# Nanobody swaps against the SurA PpiC domain

The target is the PpiC domain of the chaperone SurA from Pectobacterium atrosepticum.

Target sequence: NDELNLSHILLPLPENPTQQQVDEAENLATSLVKQISEGADFGKLAITYSSDSQALKGGQMGWGKLQEIPTLFAERLTQVQKGQVVGPIRSGVGFHILKVND

Starting nanobody, numbered sequentially along the chain: QVQLVETGGGLVQPGGSLRLSCTASGFTSNTLSMNWVRQAPGKGLEWLSGIIVVLDVTYYADSVKGRFTISRDNAKNTLYLQMNSLQPDDTAVYFCAKVEAEDGYSPGFDIKIIWGQGTQVTVSS

In silico complex, binder last:
């Protein structure tokens, strides 16, 4: 019902990742969330680390893409204020970090 | 000053293969990610594939997954894109891009994107 303007980082995992690969990606994801909370630019981090198709545009997903977001992400997004970051969230393809833009 | 030079483009028939190379010249700092991007005639940039260096993970856009393979040779400062099963709609200028943190900054506060000049790939009978 409501539209959100979102930015997204996906840190990818290979198929059948080893525990070490999962741990390394999770540690990086946790570090990125901390950096963003300390003032780091989400867009520059997306350009640097995201495997999402919008990475080189700073991870911007724009309006109107929310209906494709899994329920777990949507539930968490309703609990945060503008400018807040959500994550890391594990999925089968890697670790997700989301930010609600204006 | 760092420059990226792409080579390996050219004319190829449908179903054919090409291997693109992207070689850094000059001094480079630590590269954080490396990417291949293309621009078809009259179109915007399309990201194709990349490597996240710290994770040593490669990834691909759906449009090229299974046909293209990214790889690198760190000793030669070279990034590769092996392109198989080429079709006419793969016709484009292909660019490599490297993302580096600026000296004295973390990537969340300042980054540098280094682009190559591009190499033309034409898939046509």
């Amino acid at each position: 019902n409501d539209e959100l303007n979102l930015s997204h980082i996906l840190l990818p995992l290979p198929e059948n990742p080893t525990q070490q690969q999962v741990d390394e990606a999770e540690n990086l994801a946790t570090s990125l969330v901390k950096q963003i909370s300390e003032g780091a630019d989400f867009g520059k981090l997306a350009i640097t680390y995201s495997s999402d198709s919008q990475a080189l545009k700073g991870g911007q997903m724009g309006w109107g893409k929310l209906q494709e977001i899994p329920t777990l992400f949507a539930e968490r997004l309703t609990q945060v204020q503008k400018g807040q970051v959500v994550g890391p969230i594990r999925s089968g393809v890697g670790f997700h970090i989301l930010k609600v833009n204006d | 000053q760092v420059q990226l030079v792409e080579t390996g483009g050219g004319l190829v028939q449908p179903g054919g293969s090409l291997r693109l190379s992207c070689t850094a010249s000059g001094f480079t700092s630590n590269t954080l990610s490396m990417n291949w991007v293309r621009q078809a005639p009259g179109k915007g940039l399309e990201w194709l594939s990349g490597i996240i260096v710290v994770l040593d993970v490669t990834y691909y856009a759906d449009s090229v997954k299974g046909r293209f393979t990214i790889s690198r040779d760190n000793a030669k400062n070279t990034l590769y894109l092996q392109m198989n099963s080429l079709q006419p709609d793969d016709t484009a200028v292909y660019f490599c891009a490297k993302v580096e943190a600026e000296d004295g900054y973390s990537p969340g506060f300042d980054i540098k994107i280094i682009w190559g000049q591009g190499t033309q790939v034409t898939v046509s009978s």

All structures and binding outcomes here are computed predictions, not experimental measurements.

The first candidate swaps the nanobody's tyrosine 105 to glycine in CDR3, where the ring has no stable contact with the target. Predicted affinity is about the same, and the starting design remains the running best. Glycine makes no lasting contact either, so there is probably little to lose.

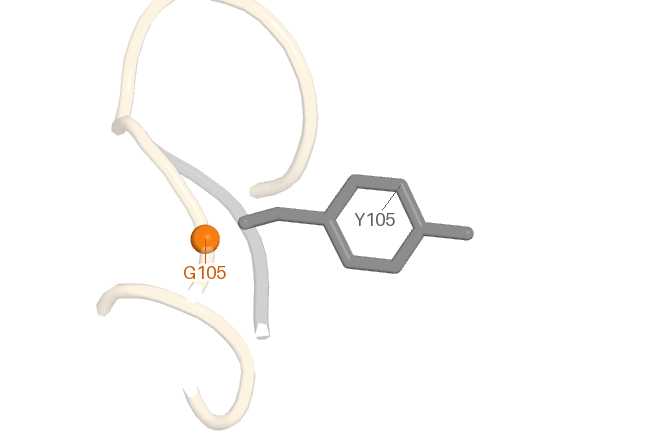
Tyrosine 105 to glycine, with the old side chain gray and the new residue orange; target residues, blue in close-ups, are too distant to appear. Here and below, any dashes link polar atoms that lie close in one sampled model; the discussion ignores those that don't recur across predictions.

The next candidate swaps serine 33 to lysine in CDR1 and isoleucine 52 to leucine in CDR2. The serine hydrogen-bonds to the backbone of target Thr48, and the isoleucine rests against target Pro12 and Tyr49. Predicted affinity rises sharply, and both swaps enter the running best. Lysine bonds to the backbone of target Ala46, Ile47 and Ser50 and lies against Thr48, while leucine keeps the isoleucine's partners. An amino group suits the exposed carbonyls at a helix end, which may explain the gain, though neither swap is tested alone.

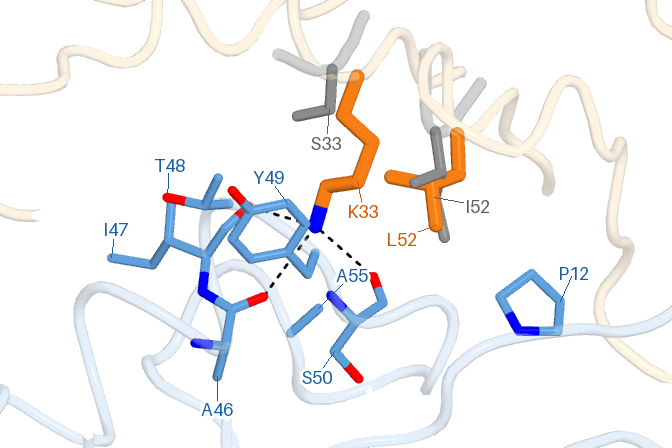
Serine 33 to lysine and isoleucine 52 to leucine, with target Pro12 and Ala46 through Ser50.

Three CDR3 swaps follow: tyrosine 105 to serine, glycine 108 to aspartate and isoleucine 111 to valine. The tyrosine grazes target Tyr49, the glycine grazes target Lys44, and the isoleucine sits against target Lys44 and Ile47. Predicted affinity holds level, so none is kept. Aspartate forms a salt bridge with target Lys44, valine makes only light contact, and serine has no stable partner. The bridge may merely repay the cost of taking its charges out of water.

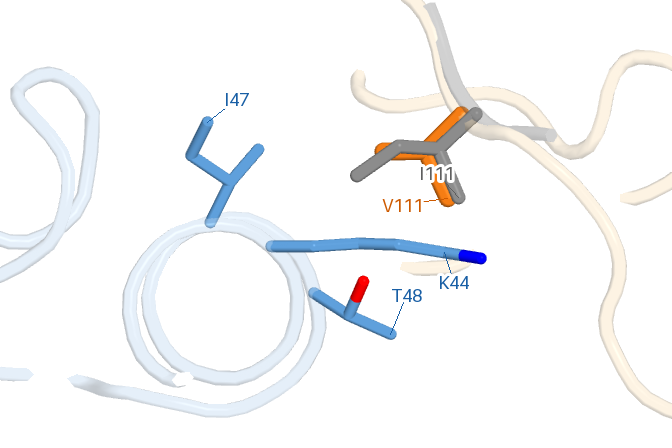
Isoleucine 111 to valine, with target Lys44, Ile47 and Thr48.

Swapping isoleucine 111 to tyrosine alone changes the side chain lying against target Lys44 and Ile47. Predicted affinity probably falls, and the running best stands. Tyrosine keeps both partners and adds target Thr48, so the contacts do not explain a loss, though a ring may fit awkwardly against this helix.

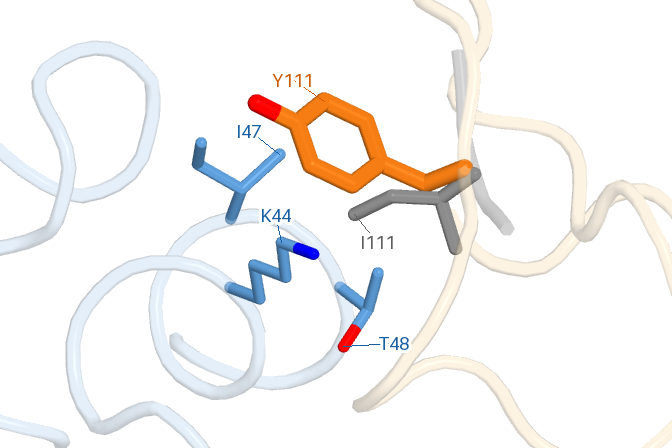
Isoleucine 111 to tyrosine, with target Lys44, Ile47 and Thr48.

Another candidate combines asparagine 35 to isoleucine in CDR1 with tyrosine 105 to arginine and isoleucine 111 to phenylalanine. On the target, the asparagine brushes Leu56, the tyrosine brushes Tyr49, and the isoleucine meets Lys44 and Ile47. Predicted affinity falls, and the swaps are dropped. The new isoleucine settles against target Leu56, arginine finds no stable partner, and phenylalanine keeps its position's contacts. Binder Lys33 loses target Ala46 and Thr48, hinting that added bulk shifts the interface.

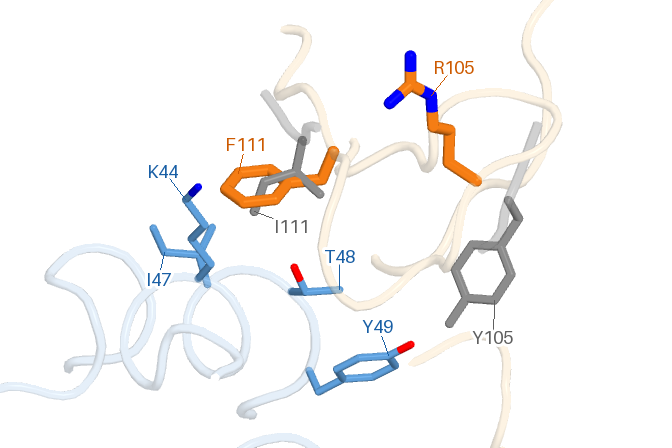
Isoleucine 111 to phenylalanine and tyrosine 105 to arginine, with target Lys44, Ile47, Thr48 and Tyr49.

Next come isoleucine 111 to asparagine and isoleucine 113 to leucine in CDR3. Both isoleucines touch target Ile47, and the first also touches Lys44. With this pair predicted affinity falls, leaving the running best unchanged. Asparagine hydrogen-bonds to target Thr48 and the Lys44 backbone, while leucine meets target Leu56. Neither retains the packing against target Ile47, and the new bonds probably cannot replace that nonpolar contact.

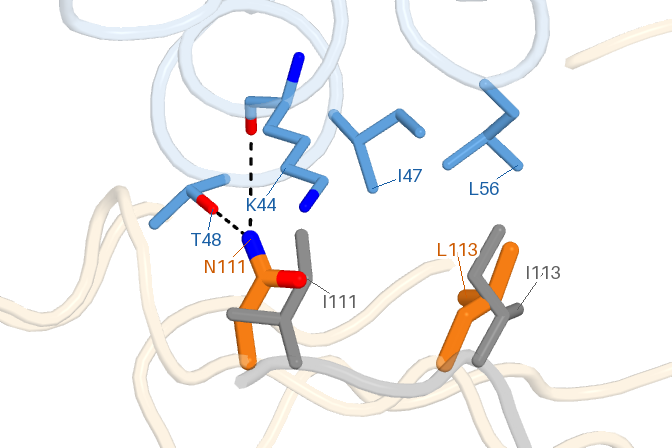
Isoleucine 111 to asparagine and isoleucine 113 to leucine, with target Lys44, Ile47, Thr48 and Leu56.

Asparagine 35 to valine is paired with proline 107 to serine in CDR3. The asparagine skims target Leu56, and the proline has no consistent partner. Predicted affinity hardly moves, and neither swap is kept. Valine also skims target Leu56 and serine just reaches target Tyr49, suggesting that both positions are peripheral. Binder Lys33 loses its bond to target Ala46 without evident cost.

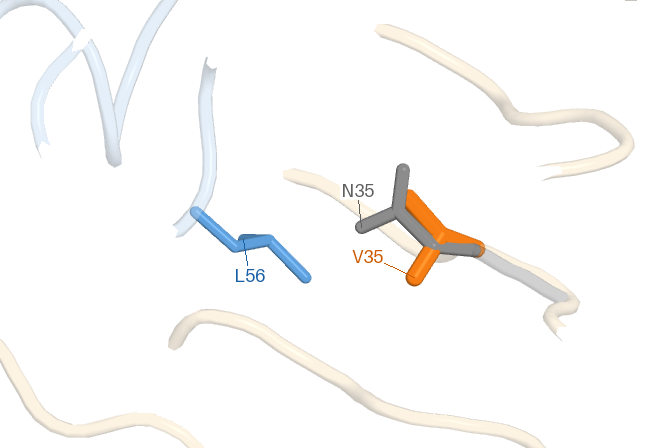
Asparagine 35 to valine, with target Leu56.

The following candidate swaps leucine 32 to tyrosine in CDR1, leucine 52 to phenylalanine and proline 107 to histidine. Binder Leu32 touches target Thr48, binder Leu52 touches target Pro12 and Tyr49, and the proline is unengaged. Predicted affinity falls steeply, and the running best stays. On the target, tyrosine adds Tyr49, phenylalanine adds Leu11 and Leu28, and histidine reaches Gly39 and Ala40. However, binder Val54 and Leu55 lose target Tyr49 and Leu28 respectively, so the phenylalanine may be displacing its CDR2 neighbors.

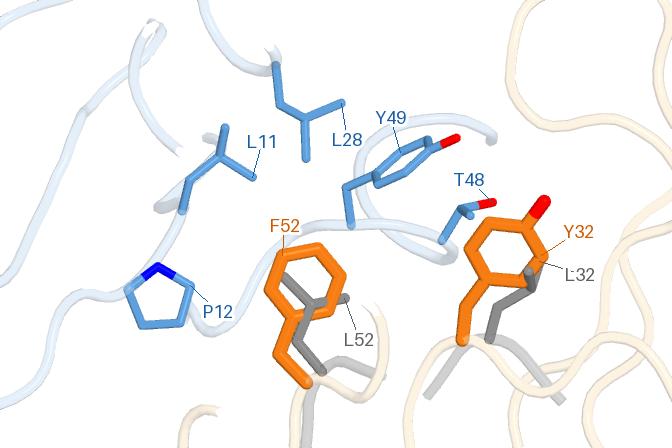
Leucine 52 to phenylalanine and leucine 32 to tyrosine, with target Leu11, Pro12, Leu28, Thr48 and Tyr49.

Lysine 33 to arginine comes with leucine 52 to isoleucine and, also in CDR2, valine 54 to serine. The lysine bonds to the target's helix end, the leucine meets target Pro12 and Tyr49, and the valine shares Tyr49. The result is a fall in predicted affinity, and nothing carries forward. Arginine and isoleucine keep their predecessors' partners, but serine only grazes target Leu28 and Tyr49. Weaker nonpolar packing by CDR2 is a plausible cause, although the three effects cannot be separated.

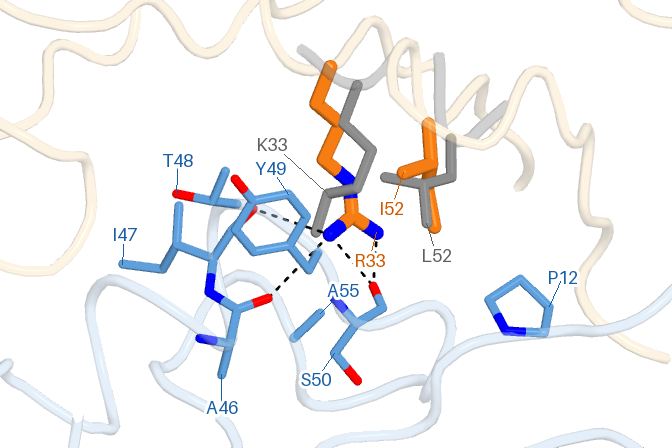
Lysine 33 to arginine and leucine 52 to isoleucine, with target Pro12 and Ala46 through Ser50.

Valine 57 to threonine alters a CDR2 residue resting on target Pro12 and Pro14. Predicted affinity is essentially unchanged, and valine stays. Threonine touches target Pro12 and Leu13, its similar branched shape probably serving about as well.

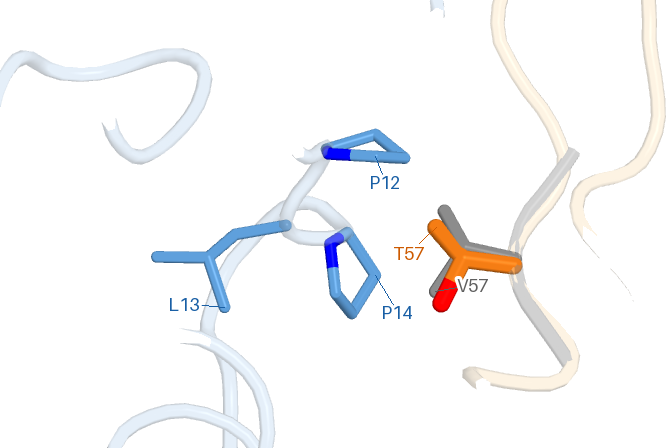
Valine 57 to threonine, with target Pro12, Leu13 and Pro14.

Leucine 52 to valine is joined by valine 99 to threonine in CDR3. The leucine contacts target Pro12 and Tyr49, and binder Val99 contacts target Ile47. Predicted affinity falls far below that of the running best, which is retained. Both new residues keep these partners, though contacts elsewhere shift. A shorter side chain at 52 or a hydroxyl beside nonpolar target Ile47 could be responsible.

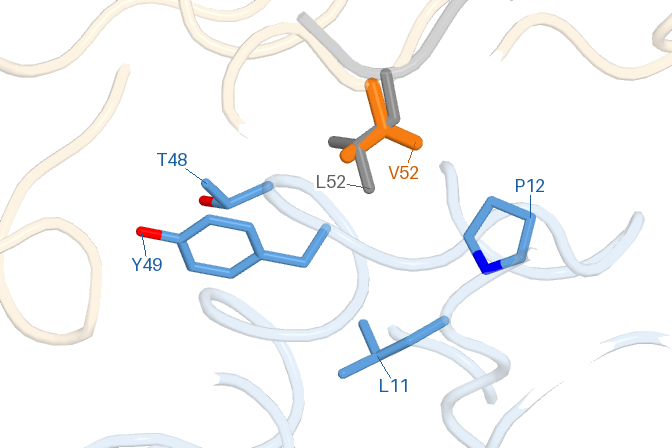
Leucine 52 to valine, with target Leu11, Pro12, Thr48 and Tyr49.

A single swap, leucine 52 to methionine, again changes the residue against target Pro12 and Tyr49. Predicted affinity falls heavily, so leucine remains. Methionine keeps target Tyr49 but loses Pro12, and binder Lys33, Val54 and Phe109 each lose an interaction. The site appears to need leucine's particular shape as well as its nonpolar character.

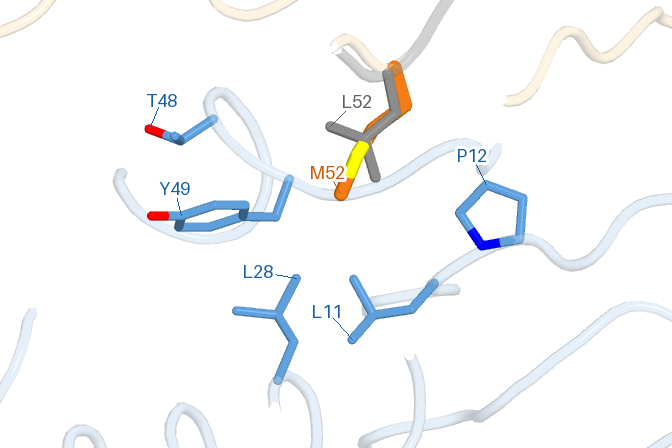
Leucine 52 to methionine, with target Leu11, Pro12, Leu28, Thr48 and Tyr49.

Another candidate swaps lysine 33 to leucine, asparagine 35 to isoleucine and leucine 52 to methionine. On the target, the old residues respectively bond to the helix end, brush Leu56, and meet Pro12 and Tyr49. A large fall in predicted affinity rules out the set. The nanobody cannot be placed reliably, so its contacts are unknown. Losing lysine's hydrogen-bonding group may compound the cost of methionine.

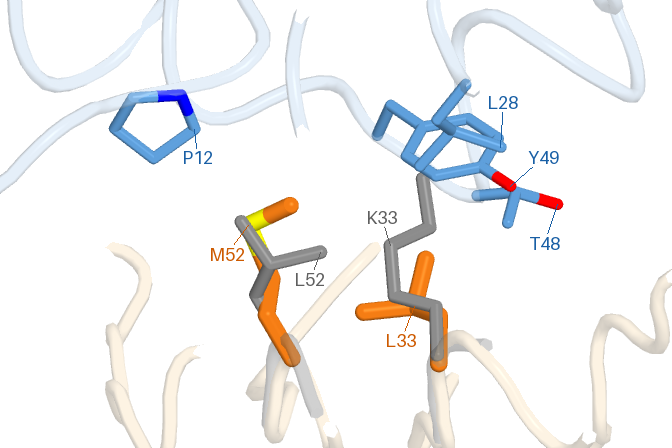
Lysine 33 to leucine and leucine 52 to methionine, with the old binder overlaid on the new pose beside target Pro12, Leu28, Thr48 and Tyr49.

Isoleucine 111 to valine now appears alone, replacing the side chain against target Lys44 and Ile47. Predicted affinity rises slightly, and valine joins the running best. It lightly touches target Lys44, Ile47 and Thr48, while binder Phe109 gains contact with target Thr48. A smaller nonpolar residue may let CDR3 settle more comfortably against the helix.

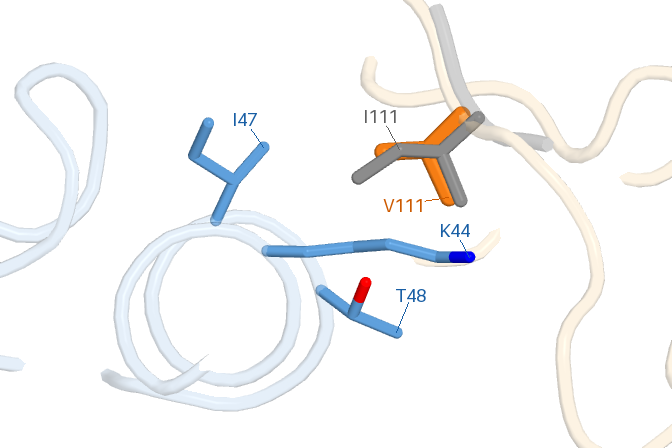
Isoleucine 111 to valine, with target Lys44, Ile47 and Thr48.

The next candidate combines leucine 32 to tyrosine, valine 53 to isoleucine in CDR2, and tyrosine 105 to glycine. In the running best, the leucine grazes target Thr48, the valine lacks a stable partner, and binder Tyr105 now lies against and hydrogen-bonds to target Tyr49. There is a small rise in predicted affinity, and all three carry forward. The new tyrosine covers target Thr48 and Tyr49, isoleucine remains unengaged, and glycine skims target Gln35, Ala40 and Leu45. The CDR1 ring may take over from the one removed from CDR3, though its contribution is not isolated.

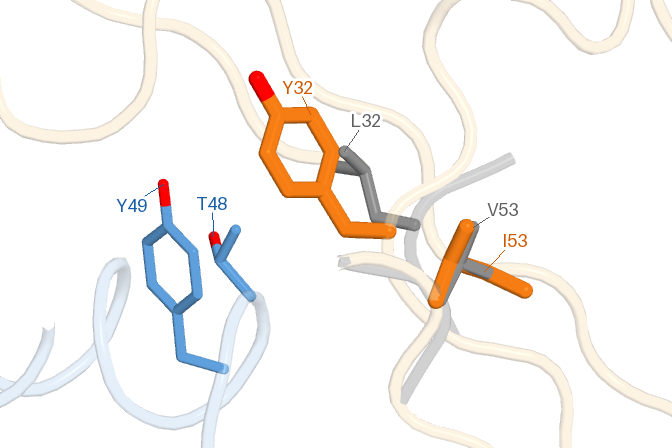
Leucine 32 to tyrosine and valine 53 to isoleucine, with target Thr48 and Tyr49.

Valine 54 to methionine and valine 99 to leucine replace residues touching target Tyr49 and Ile47 respectively. Predicted affinity falls sharply, and both valines stay. Methionine meets target Leu28 instead of Tyr49, while leucine keeps target Ile47. Binder Lys33, Asn35 and Phe109 each lose a contact, suggesting that one or both longer side chains disturb the fit.

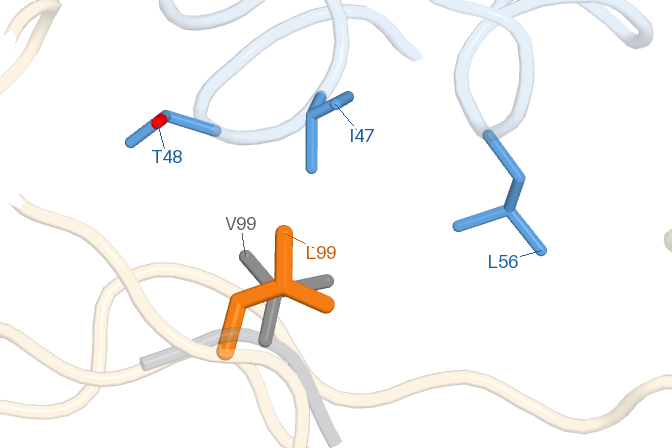
Valine 99 to leucine, with target Ile47, Thr48 and Leu56.

The best design overall carries Tyr32, Lys33, Leu52, Ile53, Gly105 and Val111. Its predicted affinity is far above that of the start, and its interface is modelled with confidence.

Final sequence: QVQLVETGGGLVQPGGSLRLSCTASGFTSNTYKMNWVRQAPGKGLEWLSGILIVLDVTYYADSVKGRFTISRDNAKNTLYLQMNSLQPDDTAVYFCAKVEAEDGGSPGFDVKIIWGQGTQVTVSS

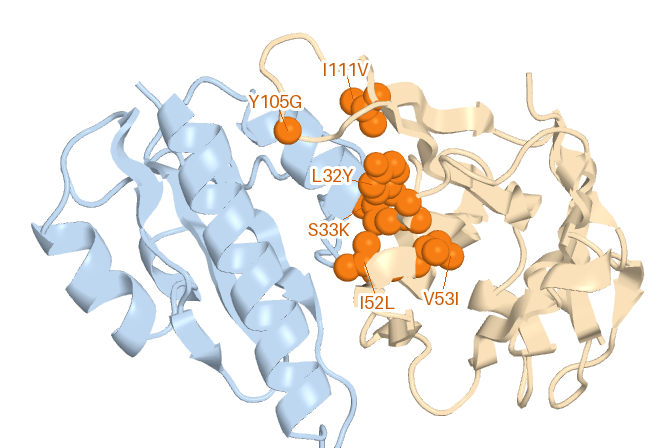
The whole final complex, with the target pale blue, the binder pale orange and side chains that differ from the start as orange spheres.

The predictions favor a binder built around Lys33, which donates hydrogen bonds to the backbone of target Ala46, Ile47 and Ser50, and Leu52, which fits against target Pro12 and Tyr49. Nonpolar contacts surround this pair. Binder Tyr32 and Val54 meet target Tyr49, binder Val99, Val111 and Ile113 cover target Ile47, and binder Leu55, Tyr59 and Phe109, never varied, reach target Leu28, Pro12 and Lys44 respectively. Binder positions 57 and 105 tolerate some change. The predictions argue against replacing Leu52 and, less certainly, against rings or asparagine at 111 and longer or polar residues at 54 and 99. They favor compact side chains that preserve their neighbors' fit over those that simply add contacts.